Substitutions in a minibinder against the MTTase N-terminal domain

The binder covered a surface formed by a long target helix, a shorter helical stretch and the loops beside them, where hydrophobic side chains lay among charged and polar ones. The target was the MTTase N-terminal domain of tRNA-2-methylthio-N(6)-dimethylallyladenosine synthase from Chloroflexus aurantiacus, and the binder was a helical protein of 89 residues. All structures and effects on binding were computed rather than measured.

Target sequence: RRYYVWTVGCQMNISDSERLEAALQGVGYSPATRPEDASFIVLNSCSVRASAEERILGKLGELVRVKRQHPDTRIVLWGCMVGPNNRSIFADQLPMVDHFVSPSAVDEVVALAPNPIY

Starting binder: GEEDRRRFEELEREFNRLMRQIARNADDPERLRELIREAQRVAKELGAIDKEPGMFFILMAAIRVHAALLPEPLGKRLVKVMMEVVDAN

Each mutant carried substitutions in the binder and was compared with the template, the best design up to that point.

1. P53R replaced a loop proline that lay against target Gly83 and made a backbone hydrogen bond to Asn86. Predicted affinity was lower. The mutant could not be placed reliably on the target; proline's rigidity may have helped shape the loop.

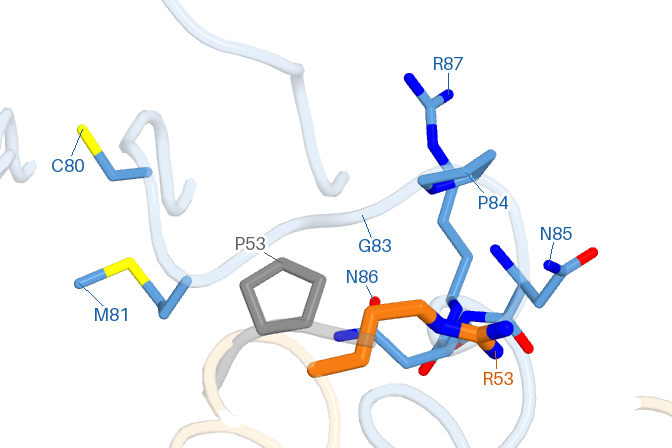
P53R laid onto the template's pose, with the old side chain gray, the new one orange and target residues, including Gly83 and Asn86, blue. Throughout, dashed lines are the polar contacts of just the one model drawn; the text counts only contacts that most of the models share.

2. F57S removed a ring on helix 3 that touched target Glu53, Ile56, Leu57, Leu60, Met81 and Phe90. The mutant was expected to be a weaker binder. Its pose was uncertain, but a small polar serine probably could not cover this largely hydrophobic patch.

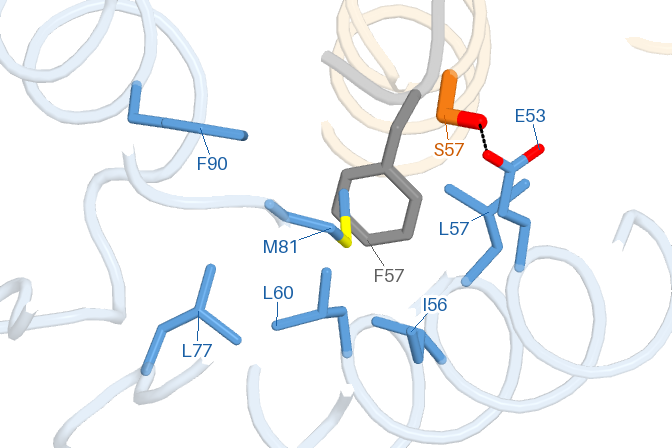
F57S among target Ile56, Leu57, Met81 and Phe90.

3. E52Q neutralized a loop glutamate that hydrogen-bonded to the side chain and backbone of target Asn85. Predicted affinity was essentially unchanged, and the template was retained. Gln52 bonded instead to the backbone of target Cys80, and binder Asp50 settled against Asn85, possibly offsetting the loss.

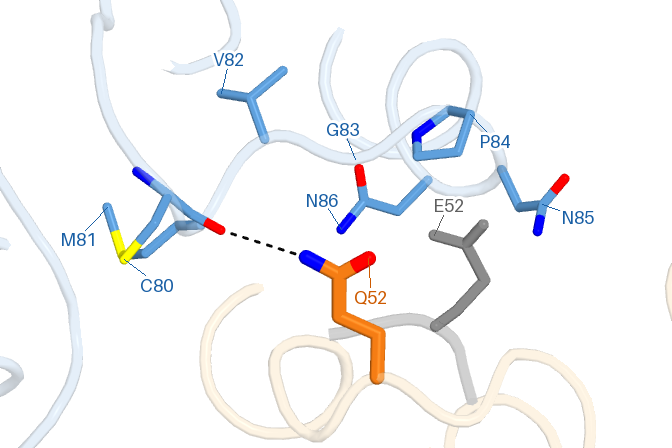
E52Q near target Cys80 and Asn85.

4. D50T/A62G changed a helix 2 aspartate hydrogen-bonded to target Asn85 and a helix 3 alanine resting on target Gln93. Predicted affinity was much higher, and this became the template. Thr50 packed against Asn85, Gly62 hardly reached Gln93, and binder Glu52 gained contacts with target Gly83 and Asn86, while some packing elsewhere was lost. Removing a charge or a methyl group may have let the binder seat better, but neither substitution was tested alone.

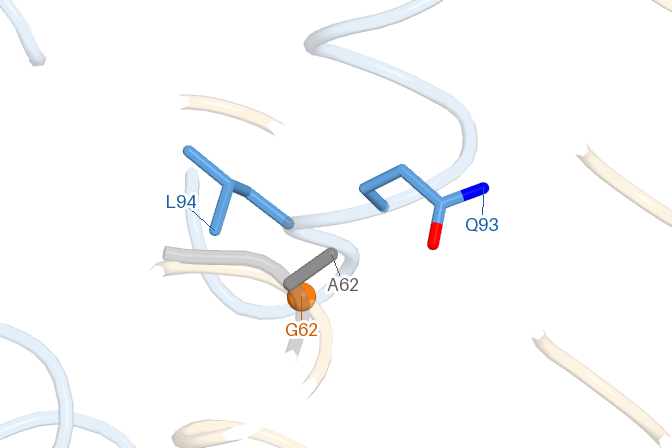
A62G beside target Gln93 and Leu94.

5. E52R/F57A altered the glutamate bound to target Asn85 and Asn86 and the ring on the hydrophobic patch. A far weaker binder was predicted, with no dependable model of the complex. Lost loop hydrogen bonds and lost hydrophobic burial could both have contributed.

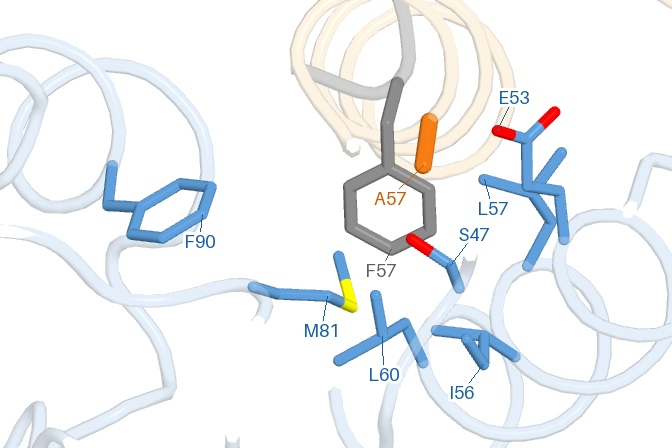
F57A facing target Leu57, Met81 and Phe90.

6. I58V/V65K changed two helix 3 residues: Ile58 touched target Ile89, Phe90 and Gln93, and Val65 touched target Val64 and Met96. Predicted affinity fell sharply. The new contacts could not be assigned, though a shorter side chain and a charge among nonpolar neighbours were both plausible costs.

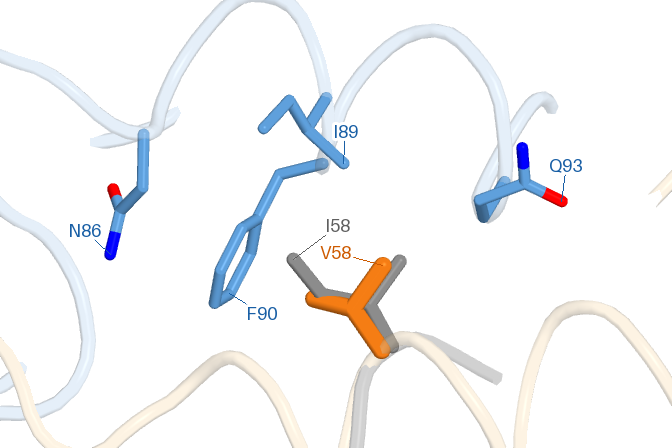
I58V beside target Ile89, Phe90 and Gln93.

7. N16H/A61L replaced a helix 1 asparagine hydrogen-bonded to target Asp92 and Gln93, and a helix 3 alanine that grazed target Leu57, Leu60 and Leu94. The pair was expected to bind much more weakly and yielded no trustworthy pose. Histidine may have disrupted the hydrogen bonds, or leucine may have crowded the interface.

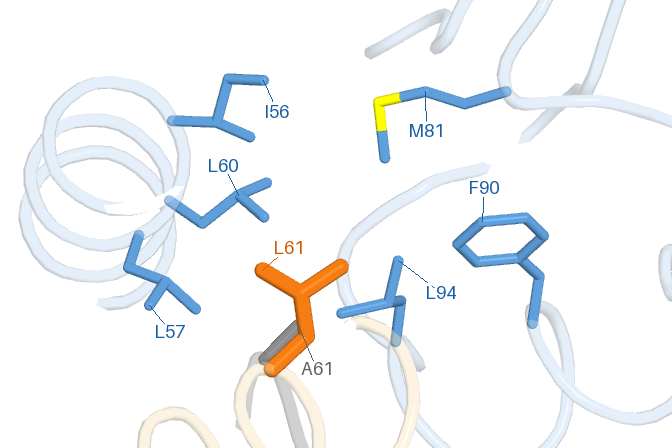
A61L facing target Leu57, Leu60 and Leu94.

8. F8I/E52D exchanged a helix 1 ring lying on target Ile89 and shortened the glutamate that reached Asn85 and Asn86. Computed affinity was far lower. With the binder's placement unresolved, no contacts explained the drop.

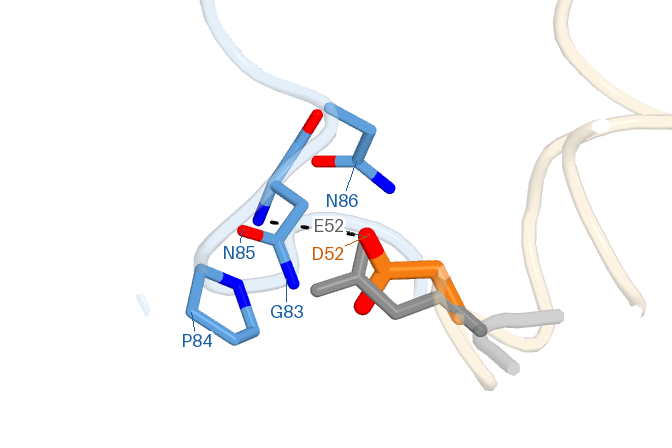
E52D beside target Gly83, Asn85 and Asn86.

9. E12R reversed the charge of a helix 1 residue that hydrogen-bonded to target Ser88, touched Ile89 and sat near Asp92. Predicted affinity rose, and the substitution was carried forward. Arg12 lay against Ser88 and Ile89 and formed a salt bridge with Asp92, while other binder residues gained contacts with target Asn85 and Asn86. Turning repulsion into attraction was the likely benefit.

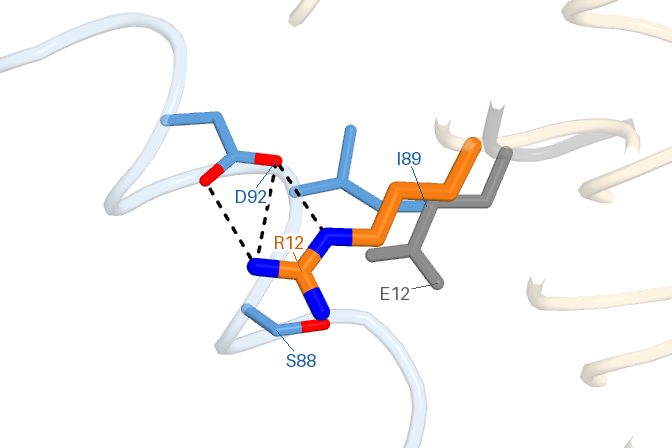
E12R with target Ser88, Ile89 and Asp92.

10. E52K/F57I replaced the glutamate bonded to target Asn85 and Asn86 and the phenylalanine spanning the hydrophobic patch. This mutant was expected to be a weaker binder. Lys52 only brushed Asn86, and Ile57 kept target Glu53, Leu57, Met81 and Phe90 but lost Ile56 and Leu60. Thinner contact at either site could have been responsible.

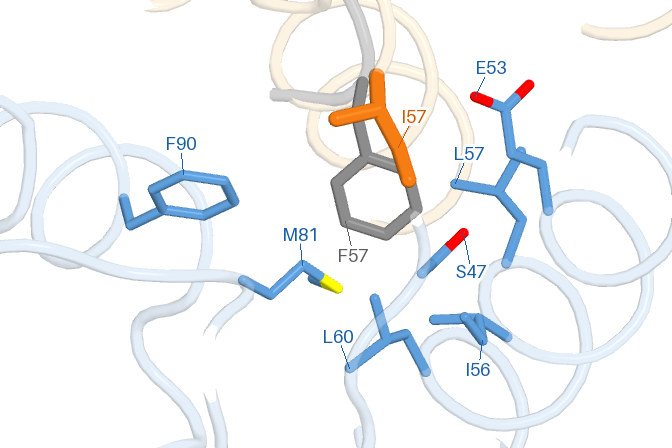
F57I among target Ile56, Leu57, Leu60 and Phe90.

11. R12L/A68G removed the arginine paired with target Asp92 and a helix 3 alanine touching target Gly61, Val64 and Arg65. Predicted affinity was much lower, and the complex was poorly defined. Leucine could not form the salt bridge, and glycine may have cost packing or helix stability.

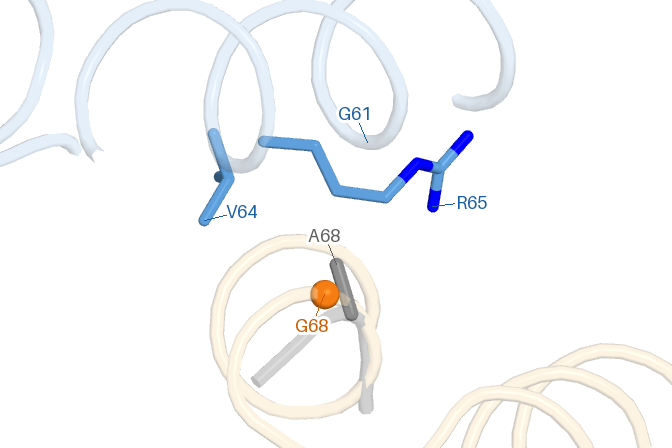
A68G opposite target Gly61, Val64 and Arg65.

12. F8Y/R12P changed two residues that met target Ile89, the second also paired with Asp92. The result was expected to be a far weaker binder. No reliable pose emerged; proline probably disturbed helix 1 as well as removing the charge, and the tyrosine's share remained unknown.

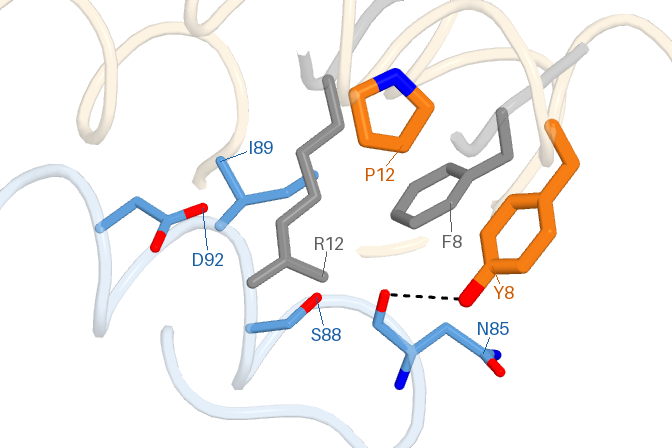
F8Y/R12P near target Ser88, Ile89 and Asp92.

13. E52R, now alone, replaced the glutamate contacting target Gly83, Asn85 and Asn86. Predicted affinity declined. Arg52 bonded to the backbone of target Cys80, and binder Pro53 and Ile58 lost contacts with Asn86. Since glutamine had reached Cys80 without penalty in an earlier template, arginine's length or positive charge may have been the problem.

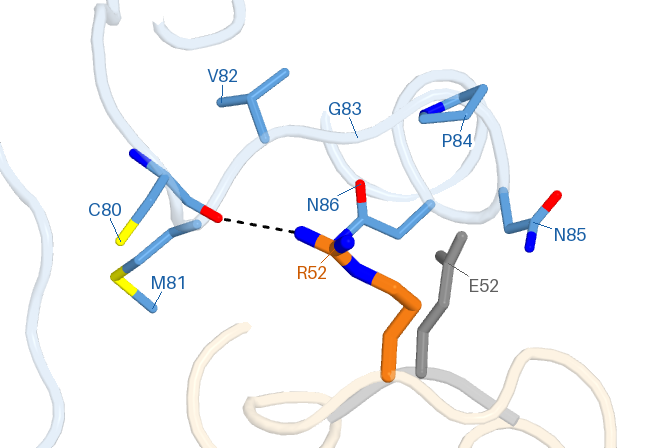
E52R near target Cys80, Asn85 and Asn86.

14. F57T put threonine in place of the ring covering the patch around target Leu57, Met81 and Phe90. Weaker binding was predicted. Thr57 touched only target Glu53, and its new hydrogen bond there apparently did not repay the lost hydrophobic contact.

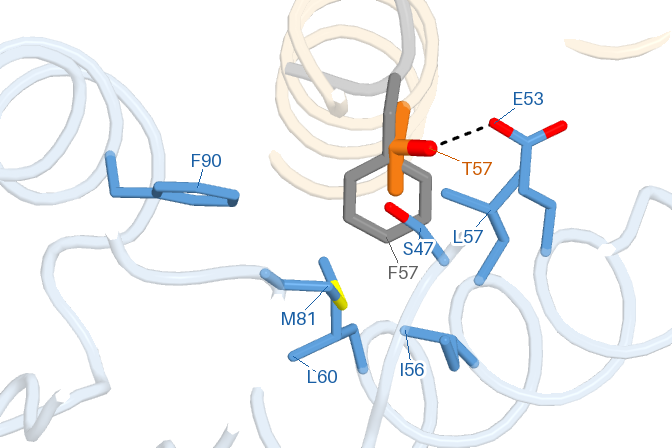
F57T with target Glu53, Leu57, Met81 and Phe90.

15. E52Y swapped the glutamate hydrogen-bonded to target Asn85 and Asn86 for an aromatic residue. The mutant was expected to be a stronger binder and became the template. Tyr52 rested against target Asn86 and Phe90. Burial of the ring seemingly outweighed the loss of the hydrogen bonds and some neighbouring contacts.

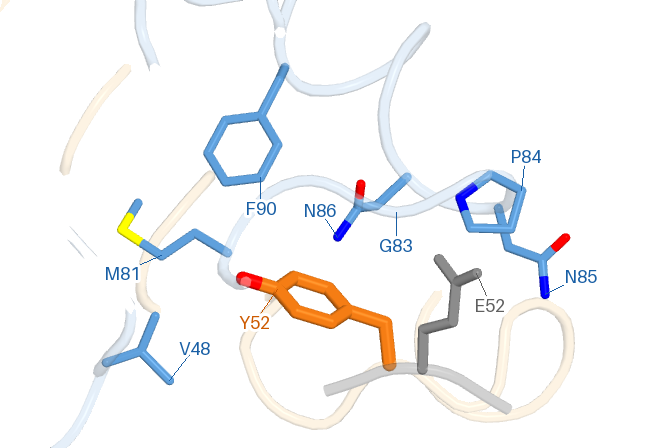
E52Y beside target Asn85, Asn86 and Phe90.

16. M19V/M83R replaced a helix 1 methionine lying on target Gln93 and a helix 4 methionine that scarcely met target Glu54. Predicted affinity was higher, and both substitutions were kept. Val19 made little contact with Gln93, Arg83 formed a salt bridge with target Glu53, and binder Ala68 gained a backbone hydrogen bond to target Arg65. The new charge pair offered a plausible explanation, although its effect was not isolated.

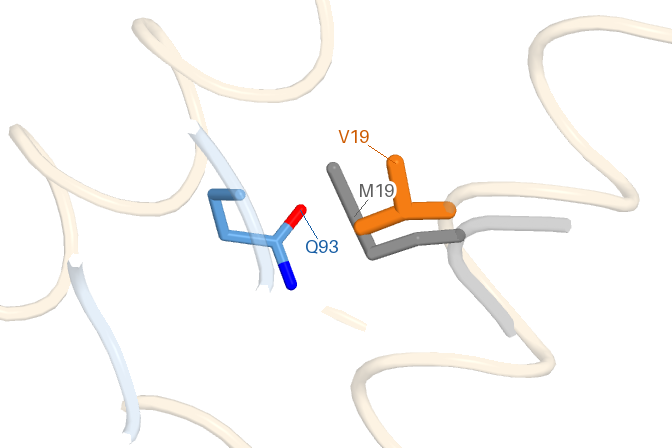
M19V beside target Gln93.

17. V19S/A61L changed two residues in marginal contact, Val19 with target Gln93 and Ala61 with target Leu57, Leu60 and Leu94. Predicted affinity dropped steeply. Ser19 stayed peripheral and Leu61 pressed on target Ile56, Leu57 and Leu60. Contacts shifted elsewhere, with binder Phe15 and Leu46 losing target Ile89 and binder Leu59 gaining it. The bulkier leucine may have displaced the binder, consistent with mutant 7, but both mutants carried a second substitution.

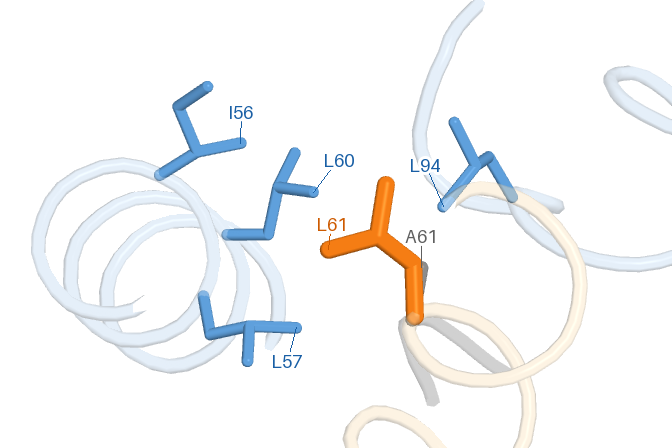
A61L against target Ile56, Leu57 and Leu60.

18. F57A/A68I trimmed the ring on the hydrophobic patch, which by then also reached target Val48, and enlarged the alanine against target Gly61 and Arg65. A much weaker binder was expected. Ala57 retained only target Glu53, Ile68 met target Gly61 and Val64 but lost Arg65, and binder Phe15 and Ile58 came away from target Ile89. Loss of the ring probably contributed, as in mutants 2 and 14, while the isoleucine's role was unresolved.

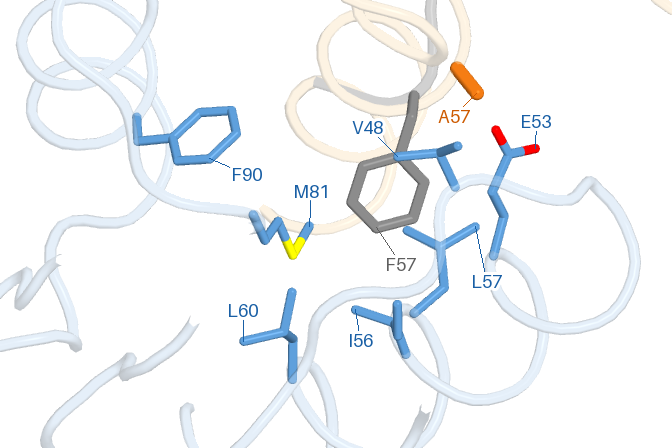
F57A facing target Val48, Glu53, Met81 and Phe90.

The best design overall was mutant 16, which carried E12R/M19V/D50T/E52Y/A62G/M83R. Its interface was modelled with confidence, and its predicted affinity was far higher than that of the starting binder.

Final binder: GEEDRRRFEELRREFNRLVRQIARNADDPERLRELIREAQRVAKELGAITKYPGMFFILMAGIRVHAALLPEPLGKRLVKVMREVVDAN

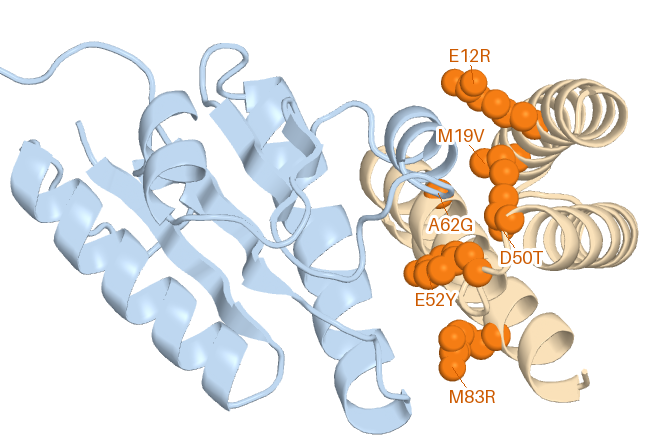
The final complex, with the target pale blue, the binder pale orange and the side chains that differ from the start as orange spheres.

The predictions favored a hydrophobic centre on binder helix 3. Phe57 covered the patch around target Ile56, Leu57, Met81 and Phe90, supported by nonpolar residues at binder positions 58, 60, 65 and 69. In the preceding binder loop, they preferred proline at 53 and tyrosine at 52. Binder Phe8 and Phe15 covered target Ile89, Asn16 hydrogen-bonded to target Asp92 and Gln93, and binder Thr50 and Gly62 were favored as a pair.

Around that centre, the predictions favored arginines facing the target's acids: binder Arg12 with Asp92, Arg64 with Glu54 and Arg83 with Glu53, though only Arg12 was tested alone. They argued against small polar residues at 57, arginine at 52 or 53, and glutamate at 12. On the less direct evidence of paired substitutions, they also favored keeping alanine at 61 and 68, and avoiding lysine at 65 and proline at 12.